Researcher: The target is a bacterial thioredoxin-dependent peroxiredoxin: MNPLKAGDIAPKFSLPDQDGEQVNLTDFQGQRVLVYFYPKAMTPGCTVQACGLRDNMDELKKAGVEVLGISTDKPEKLSRFAEKELLNFTLLSDEDHQVCEQFGVWGEKTFMGKTYDGIHRISFLIDADGKWNMSLTTSKPATTTTWC

The starting nanobody is: QVQLQESGGGLVQAGGSLRLSCTTSGFTLVTIYLSWFRQAPGEEREFVGEIDAYSGTTRYADSVKGRFTISRDNAKNTFYLQMNSLKTEDTAVYYCARLRNTFYNYNNEKLASPWGQGTQVTVSS

Where do they meet?

Modeller: The site includes target residues D17 to V23, D27 to Q31, K61 to V67 and S79 to T90, mixing acidic, polar and hydrophobic side chains. Both chains are numbered sequentially, without an antibody scheme. Every structure and binding effect here is a computational prediction, not a measurement. Each round edits the reference, the best nanobody so far.

Researcher: What comes of R98->N, F103->H and P114->Y in CDR3?

Modeller: Predicted affinity decreases sharply. In the reference, R98 forms salt bridges with target D17 and D19, F103 rests against Q31, K61 and G64, and P114 grazes E21. The variant has no reliable pose, but losing both a positive charge and hydrophobic packing is a plausible cause.

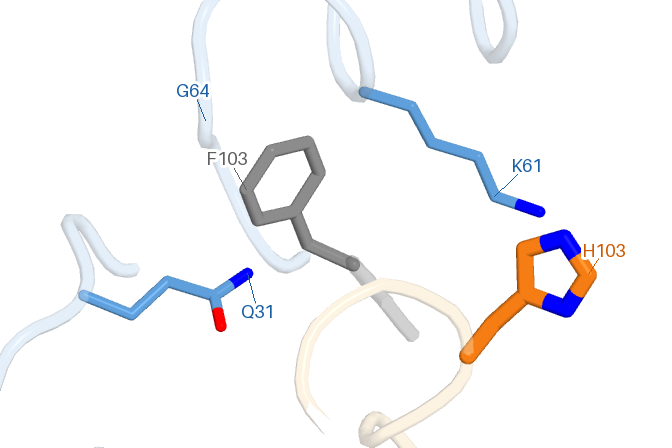
F103->H is overlaid on the reference pose, with the old side chain gray, the new one orange, and target Q31, K61 and G64 blue. Here and below, any dashes link polar atoms that lie close in one sampled model; the text counts only contacts that most of the models share.

Researcher: And Y54->I in CDR2 with R98->K?

Modeller: That pair is expected to hurt. Y54 lies against target L86, and the replacements cannot be placed with confidence. Lysine keeps the charge of R98 but may bridge two aspartates less well; losing the aromatic ring could also matter.

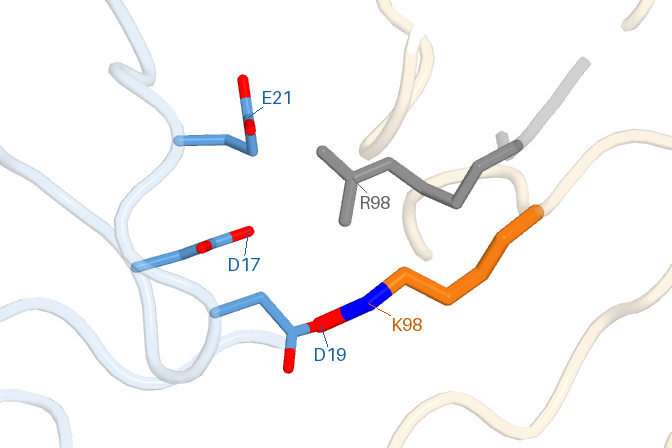
R98->K is shown with target D17, D19 and E21.

Researcher: What about T31->K and Y33->T in CDR1?

Modeller: The variant is predicted to bind far worse. T31 hydrogen-bonds to target Q18, and Y33 to K61. The new geometry is uncertain, though lysine may be too long for the first spot and threonine too short for the second.

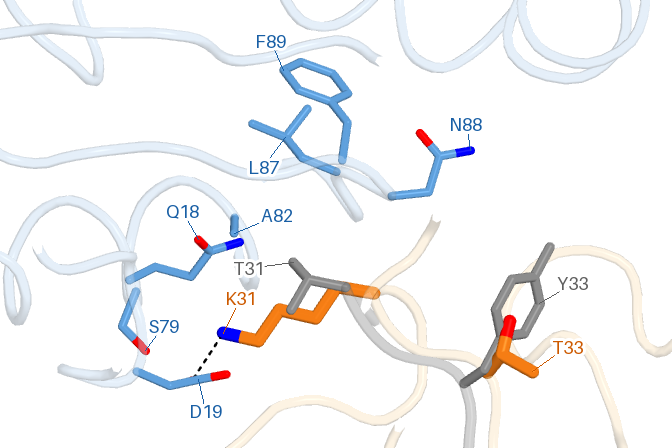
T31->K and Y33->T appear with target Q18, A82 and F89.

Researcher: How do T28->Q in CDR1 and R100->L in CDR3 fare?

Modeller: Predicted affinity decreases. T28 hydrogen-bonds to target D19 and S79, while R100 pairs with D17. No dependable pose emerges, but leucine cannot form that salt bridge, and glutamine may overshoot threonine's partners.

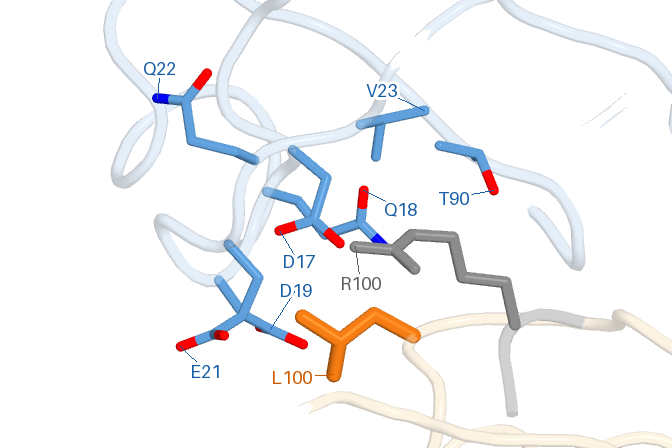
R100->L is overlaid on the reference pose near target D17, Q22 and V23.

Researcher: Suppose we take G26->E in CDR1 and N101->I in CDR3?

Modeller: They are expected to hurt badly. G26 skims target D19, and N101 hydrogen-bonds to K61 and the N88 backbone. The variant's placement is unresolved. Glutamate might repel D19, and isoleucine's side chain cannot hydrogen-bond.

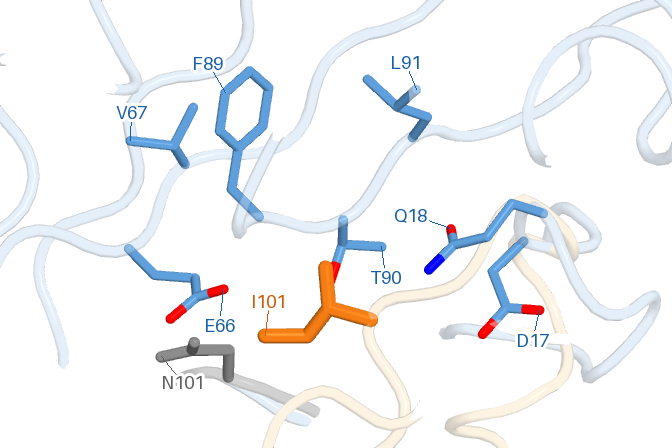
N101->I is laid onto the reference pose beside target E66, F89 and T90.

Researcher: And N101->G with L111->W, both in CDR3?

Modeller: This one is predicted to bind worse. Glycine removes the amide of N101, while tryptophan adds bulk where L111 meets target D27. Without a trustworthy pose, either remains a possible cause.

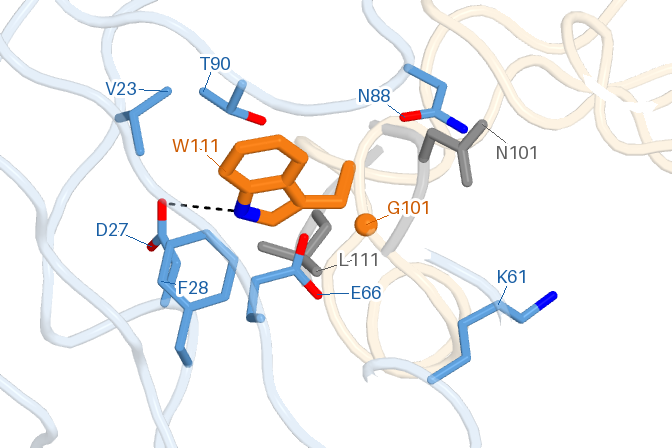
L111->W and N101->G are shown with target D27, K61 and N88.

Researcher: What do I32->Y in CDR1 and Y104->T in CDR3 do?

Modeller: Predicted affinity increases greatly, and both edits enter the reference. Neither old residue has a steady target contact. Y32 now brushes target D17, Q18, D19 and E21, while T104 has no regular partner. Elsewhere, binder Y33 gains packing against K61 and Y54 engages R54, although V2 and R100 lose some contacts. The benefit may be indirect, and cannot be assigned to either edit.

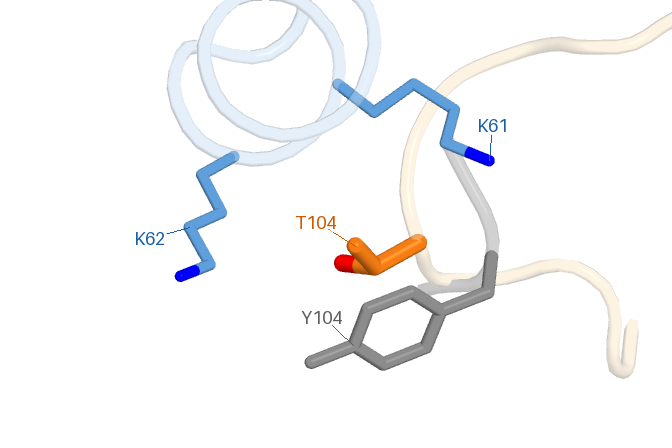
Y104->T appears near target K61 and K62, with the old binder laid onto the new pose.

Researcher: What about F27->H in CDR1 with Y54->E?

Modeller: The pair is predicted to bind much worse. F27 only grazes target D19, but Y54 hydrogen-bonds to R54 and lies against R54, L86 and N88. The new contacts are unknown; glutamate may suit that partly hydrophobic patch poorly, despite the arginine.

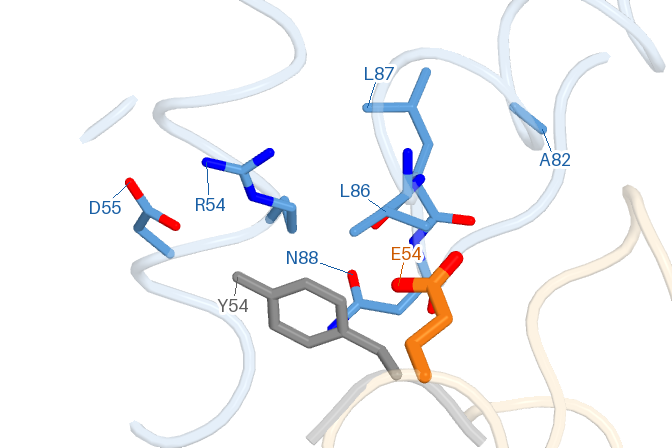
Y54->E is overlaid on the reference pose with target R54, D55 and L86.

Researcher: And T31->V, Y54->N and N101->L together?

Modeller: They are expected to hurt substantially. V31 leans on target N88 instead of Q18 and F89, losing the hydrogen bond to Q18. N54 trades target R54 for a bond to the L86 backbone. L101 touches N88 without the former hydrogen bond, though its backbone bonds to K61. Valine resembles threonine in shape, so the missing hydroxyl is one suspect.

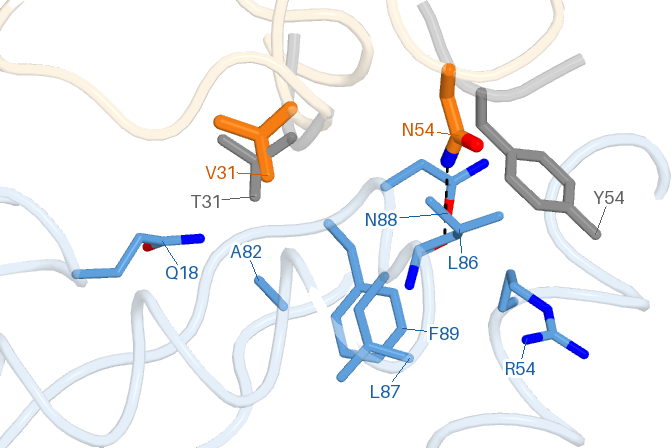
T31->V and Y54->N are drawn with target Q18, R54, L86 and N88.

Researcher: How about T31->M with Y33->D?

Modeller: Predicted affinity decreases steeply, and no convincing pose remains. Methionine lacks the hydroxyl that suits target Q18. Aspartate could attract target K61 in principle, but may not reach it as Y33 does.

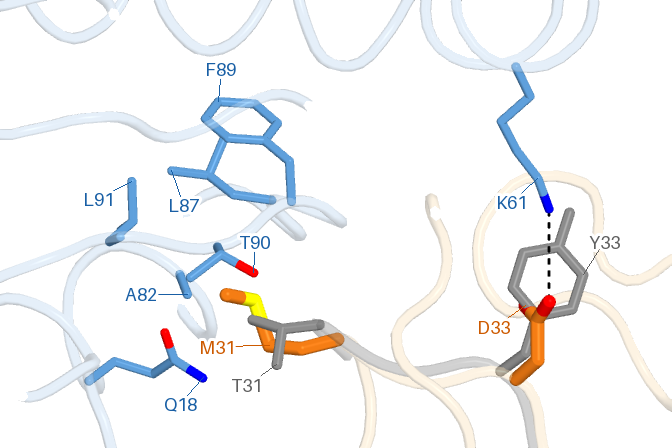
T31->M and Y33->D appear with target Q18, K61 and F89.

Researcher: What happens with Y32->A and T104->Y?

Modeller: The design is predicted to bind far worse. A32 loses the light contacts around target D19, while Y104 settles against D27 and F28. The pose shifts, and binder T31 loses its packing against Q18 and F89. New contacts, including a salt bridge from R98 to target D19, apparently do not compensate.

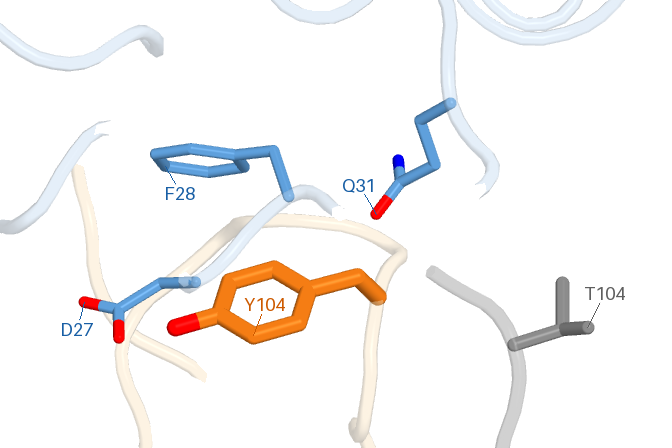
T104->Y is shown with target D27, F28 and Q31, with the old binder laid onto the new pose.

Researcher: And Y54->G with T57->S, both in CDR2?

Modeller: These are expected to help, and the variant becomes the reference. G54 gives up target R54 and only skims L86 and N88. However, S57 hydrogen-bonds to target D58, where T57 has no steady partner. Binder D52 also gains a bond to N88, and the R100 backbone one to K61. Removing the ring may let neighbouring residues approach more closely.

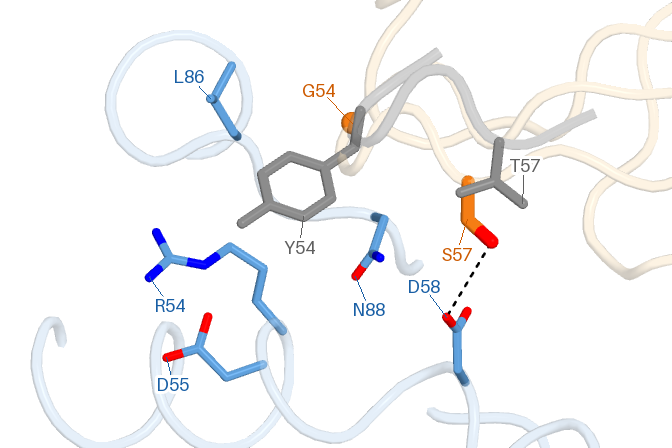
Y54->G and T57->S appear with target R54, D58, L86 and N88.

Researcher: What of T28->Q with S57->F?

Modeller: There is a large decrease in predicted affinity. Phenylalanine cannot keep the hydrogen bond from S57 to target D58, and glutamine may disrupt the fit of T28 among Q18, D19, S79 and E83. The pose is too uncertain to confirm either explanation.

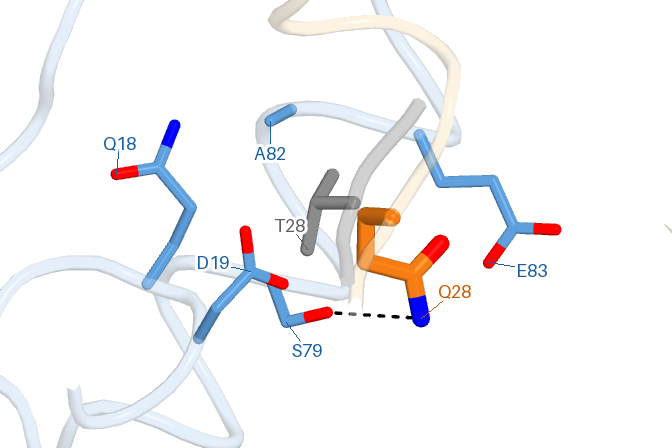
T28->Q is drawn with target Q18, D19, S79 and E83.

Researcher: And T31->S with G54->Y?

Modeller: The combination is expected to hurt considerably. Y54 regains its packing and hydrogen-bonds to target R54 and D55. S31 bonds to target Q18 and the L87 backbone, but lacks threonine's packing against Q18 and F89. Binder T28, V30 and D52 lose packing too. Threonine's methyl group may matter, though the returning tyrosine could share the blame.

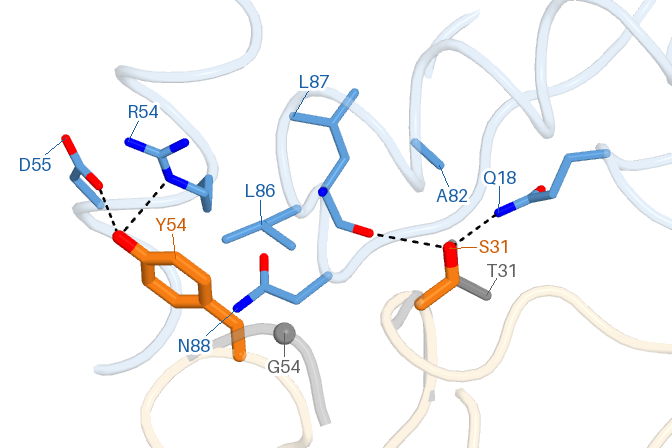
T31->S and G54->Y are shown with target Q18, R54, D55 and L87.

Researcher: What if T31->S comes with V30->E, its CDR1 neighbour?

Modeller: That is predicted to bind much worse. V30 sits against target A82 and L86, a nonpolar surface likely to disfavor a charge. No clear pose is available, and serine's missing methyl may contribute again.

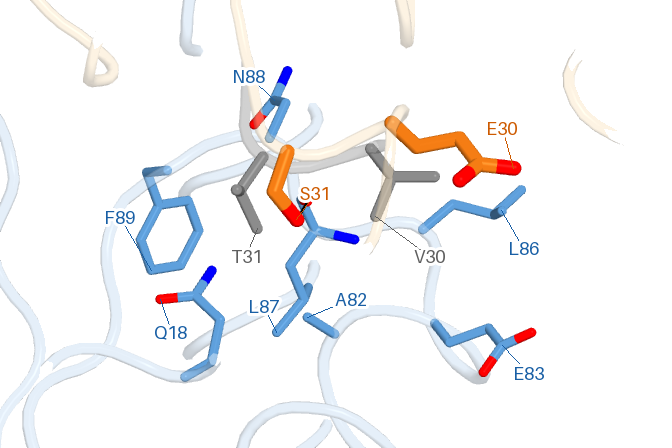
T31->S and V30->E appear with target Q18, A82, E83 and L86.

Researcher: How do T31->G and N101->K compare with the reference?

Modeller: Predicted affinity decreases markedly. Glycine removes the side chain facing target Q18 and F89. N101 by now touches target K61 and hydrogen-bonds to E66, so lysine could meet both repulsion and attraction. Its placement is unresolved.

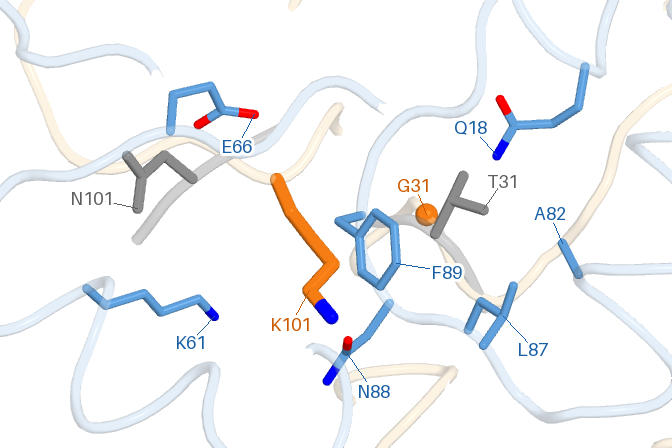
T31->G and N101->K are drawn with target Q18, K61, E66 and F89.

Researcher: And F27->Y in CDR1 with D52->P in CDR2?

Modeller: They are expected to hurt a great deal. Y27, like F27, only brushes the target. Proline removes an acid close to target D58, but also the hydrogen bond and packing with N88. The pose shifts, and binder R100 loses its backbone bond to K61, although Y32 gains bonds to D17 and D19. Proline may distort CDR2.

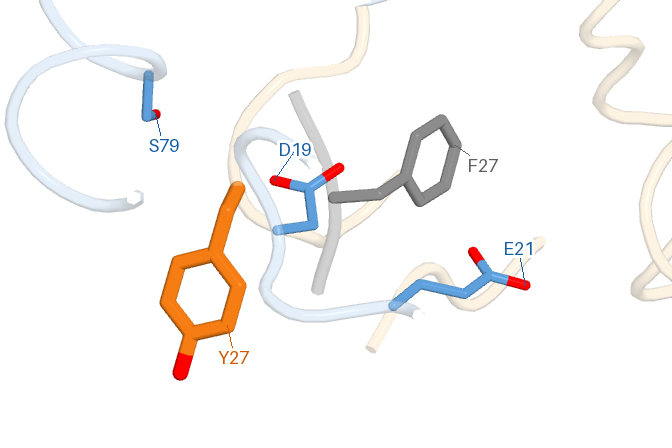
F27->Y is shown with target D19, E21 and S79.

Researcher: What about L34->I in CDR1, with N107->S and E109->P in CDR3?

Modeller: This variant is predicted to bind far better and becomes the reference. None of these positions steadily contacts the target, before or after. The pose shifts: binder V30 gains packing against E83, and Y33 and the N101 backbone hydrogen-bond to K61. Binder D52 loses its bond to N88 but escapes the like charge of D58. Altered loop shape is a possible cause, though the contacts do not reveal which edit matters.

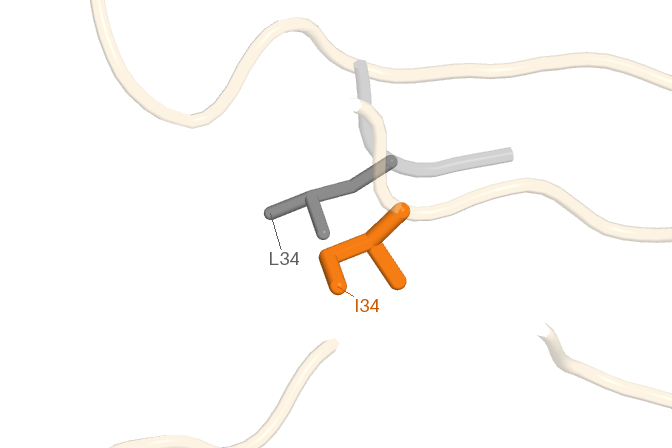
L34->I is shown, with no target residue close enough to draw.

Researcher: Which design is best overall?

Modeller: That reference, which is predicted to bind far better than the start and has a confidently modelled interface. It carries I32->Y, L34->I, Y54->G, T57->S, Y104->T, N107->S and E109->P.

Its sequence is: QVQLQESGGGLVQAGGSLRLSCTTSGFTLVTYYISWFRQAPGEEREFVGEIDAGSGSTRYADSVKGRFTISRDNAKNTFYLQMNSLKTEDTAVYYCARLRNTFTNYSNPKLASPWGQGTQVTVSS

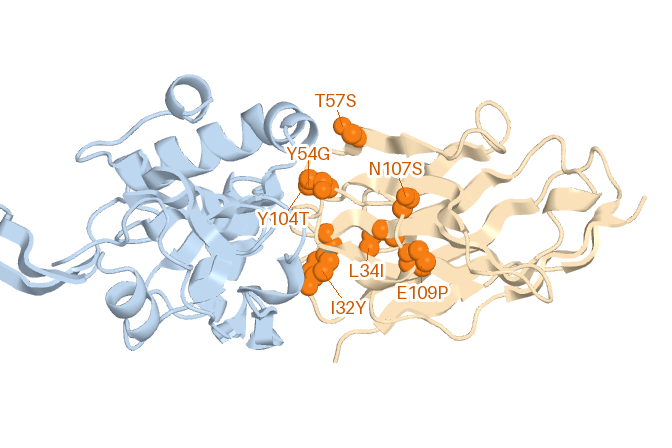
The whole complex shows the target in pale blue and the binder in pale orange, with side chains that differ from the start as orange spheres.

Researcher: So what does this target want from a binder?

Modeller: The predictions favor compact CDR1 side chains that fit closely: threonine at 28 for target D19 and S79, valine at 30 against A82 and E83, and threonine at 31 to bond with Q18 and pack against F89. Tyrosine at 33 supplies the reach to target K61.

In CDR3, they favor arginines facing the acids, with R98 at target E21 and R100 at D17. Binder N101 bonds to K61 and the F89 backbone, T102 and F103 cover target F28, and the small, polar T104 now bonds to Q31 and E66. Small residues at binder 54 and 57 are favored as a pair, as are Y32 with T104, and I34 with S107 and P109.

They disfavor replacing binder T31 or N101, lengthening T28, charging V30, shortening Y33, removing either arginine or putting proline at 52. Because every edit comes with others, each single-position preference remains an inference.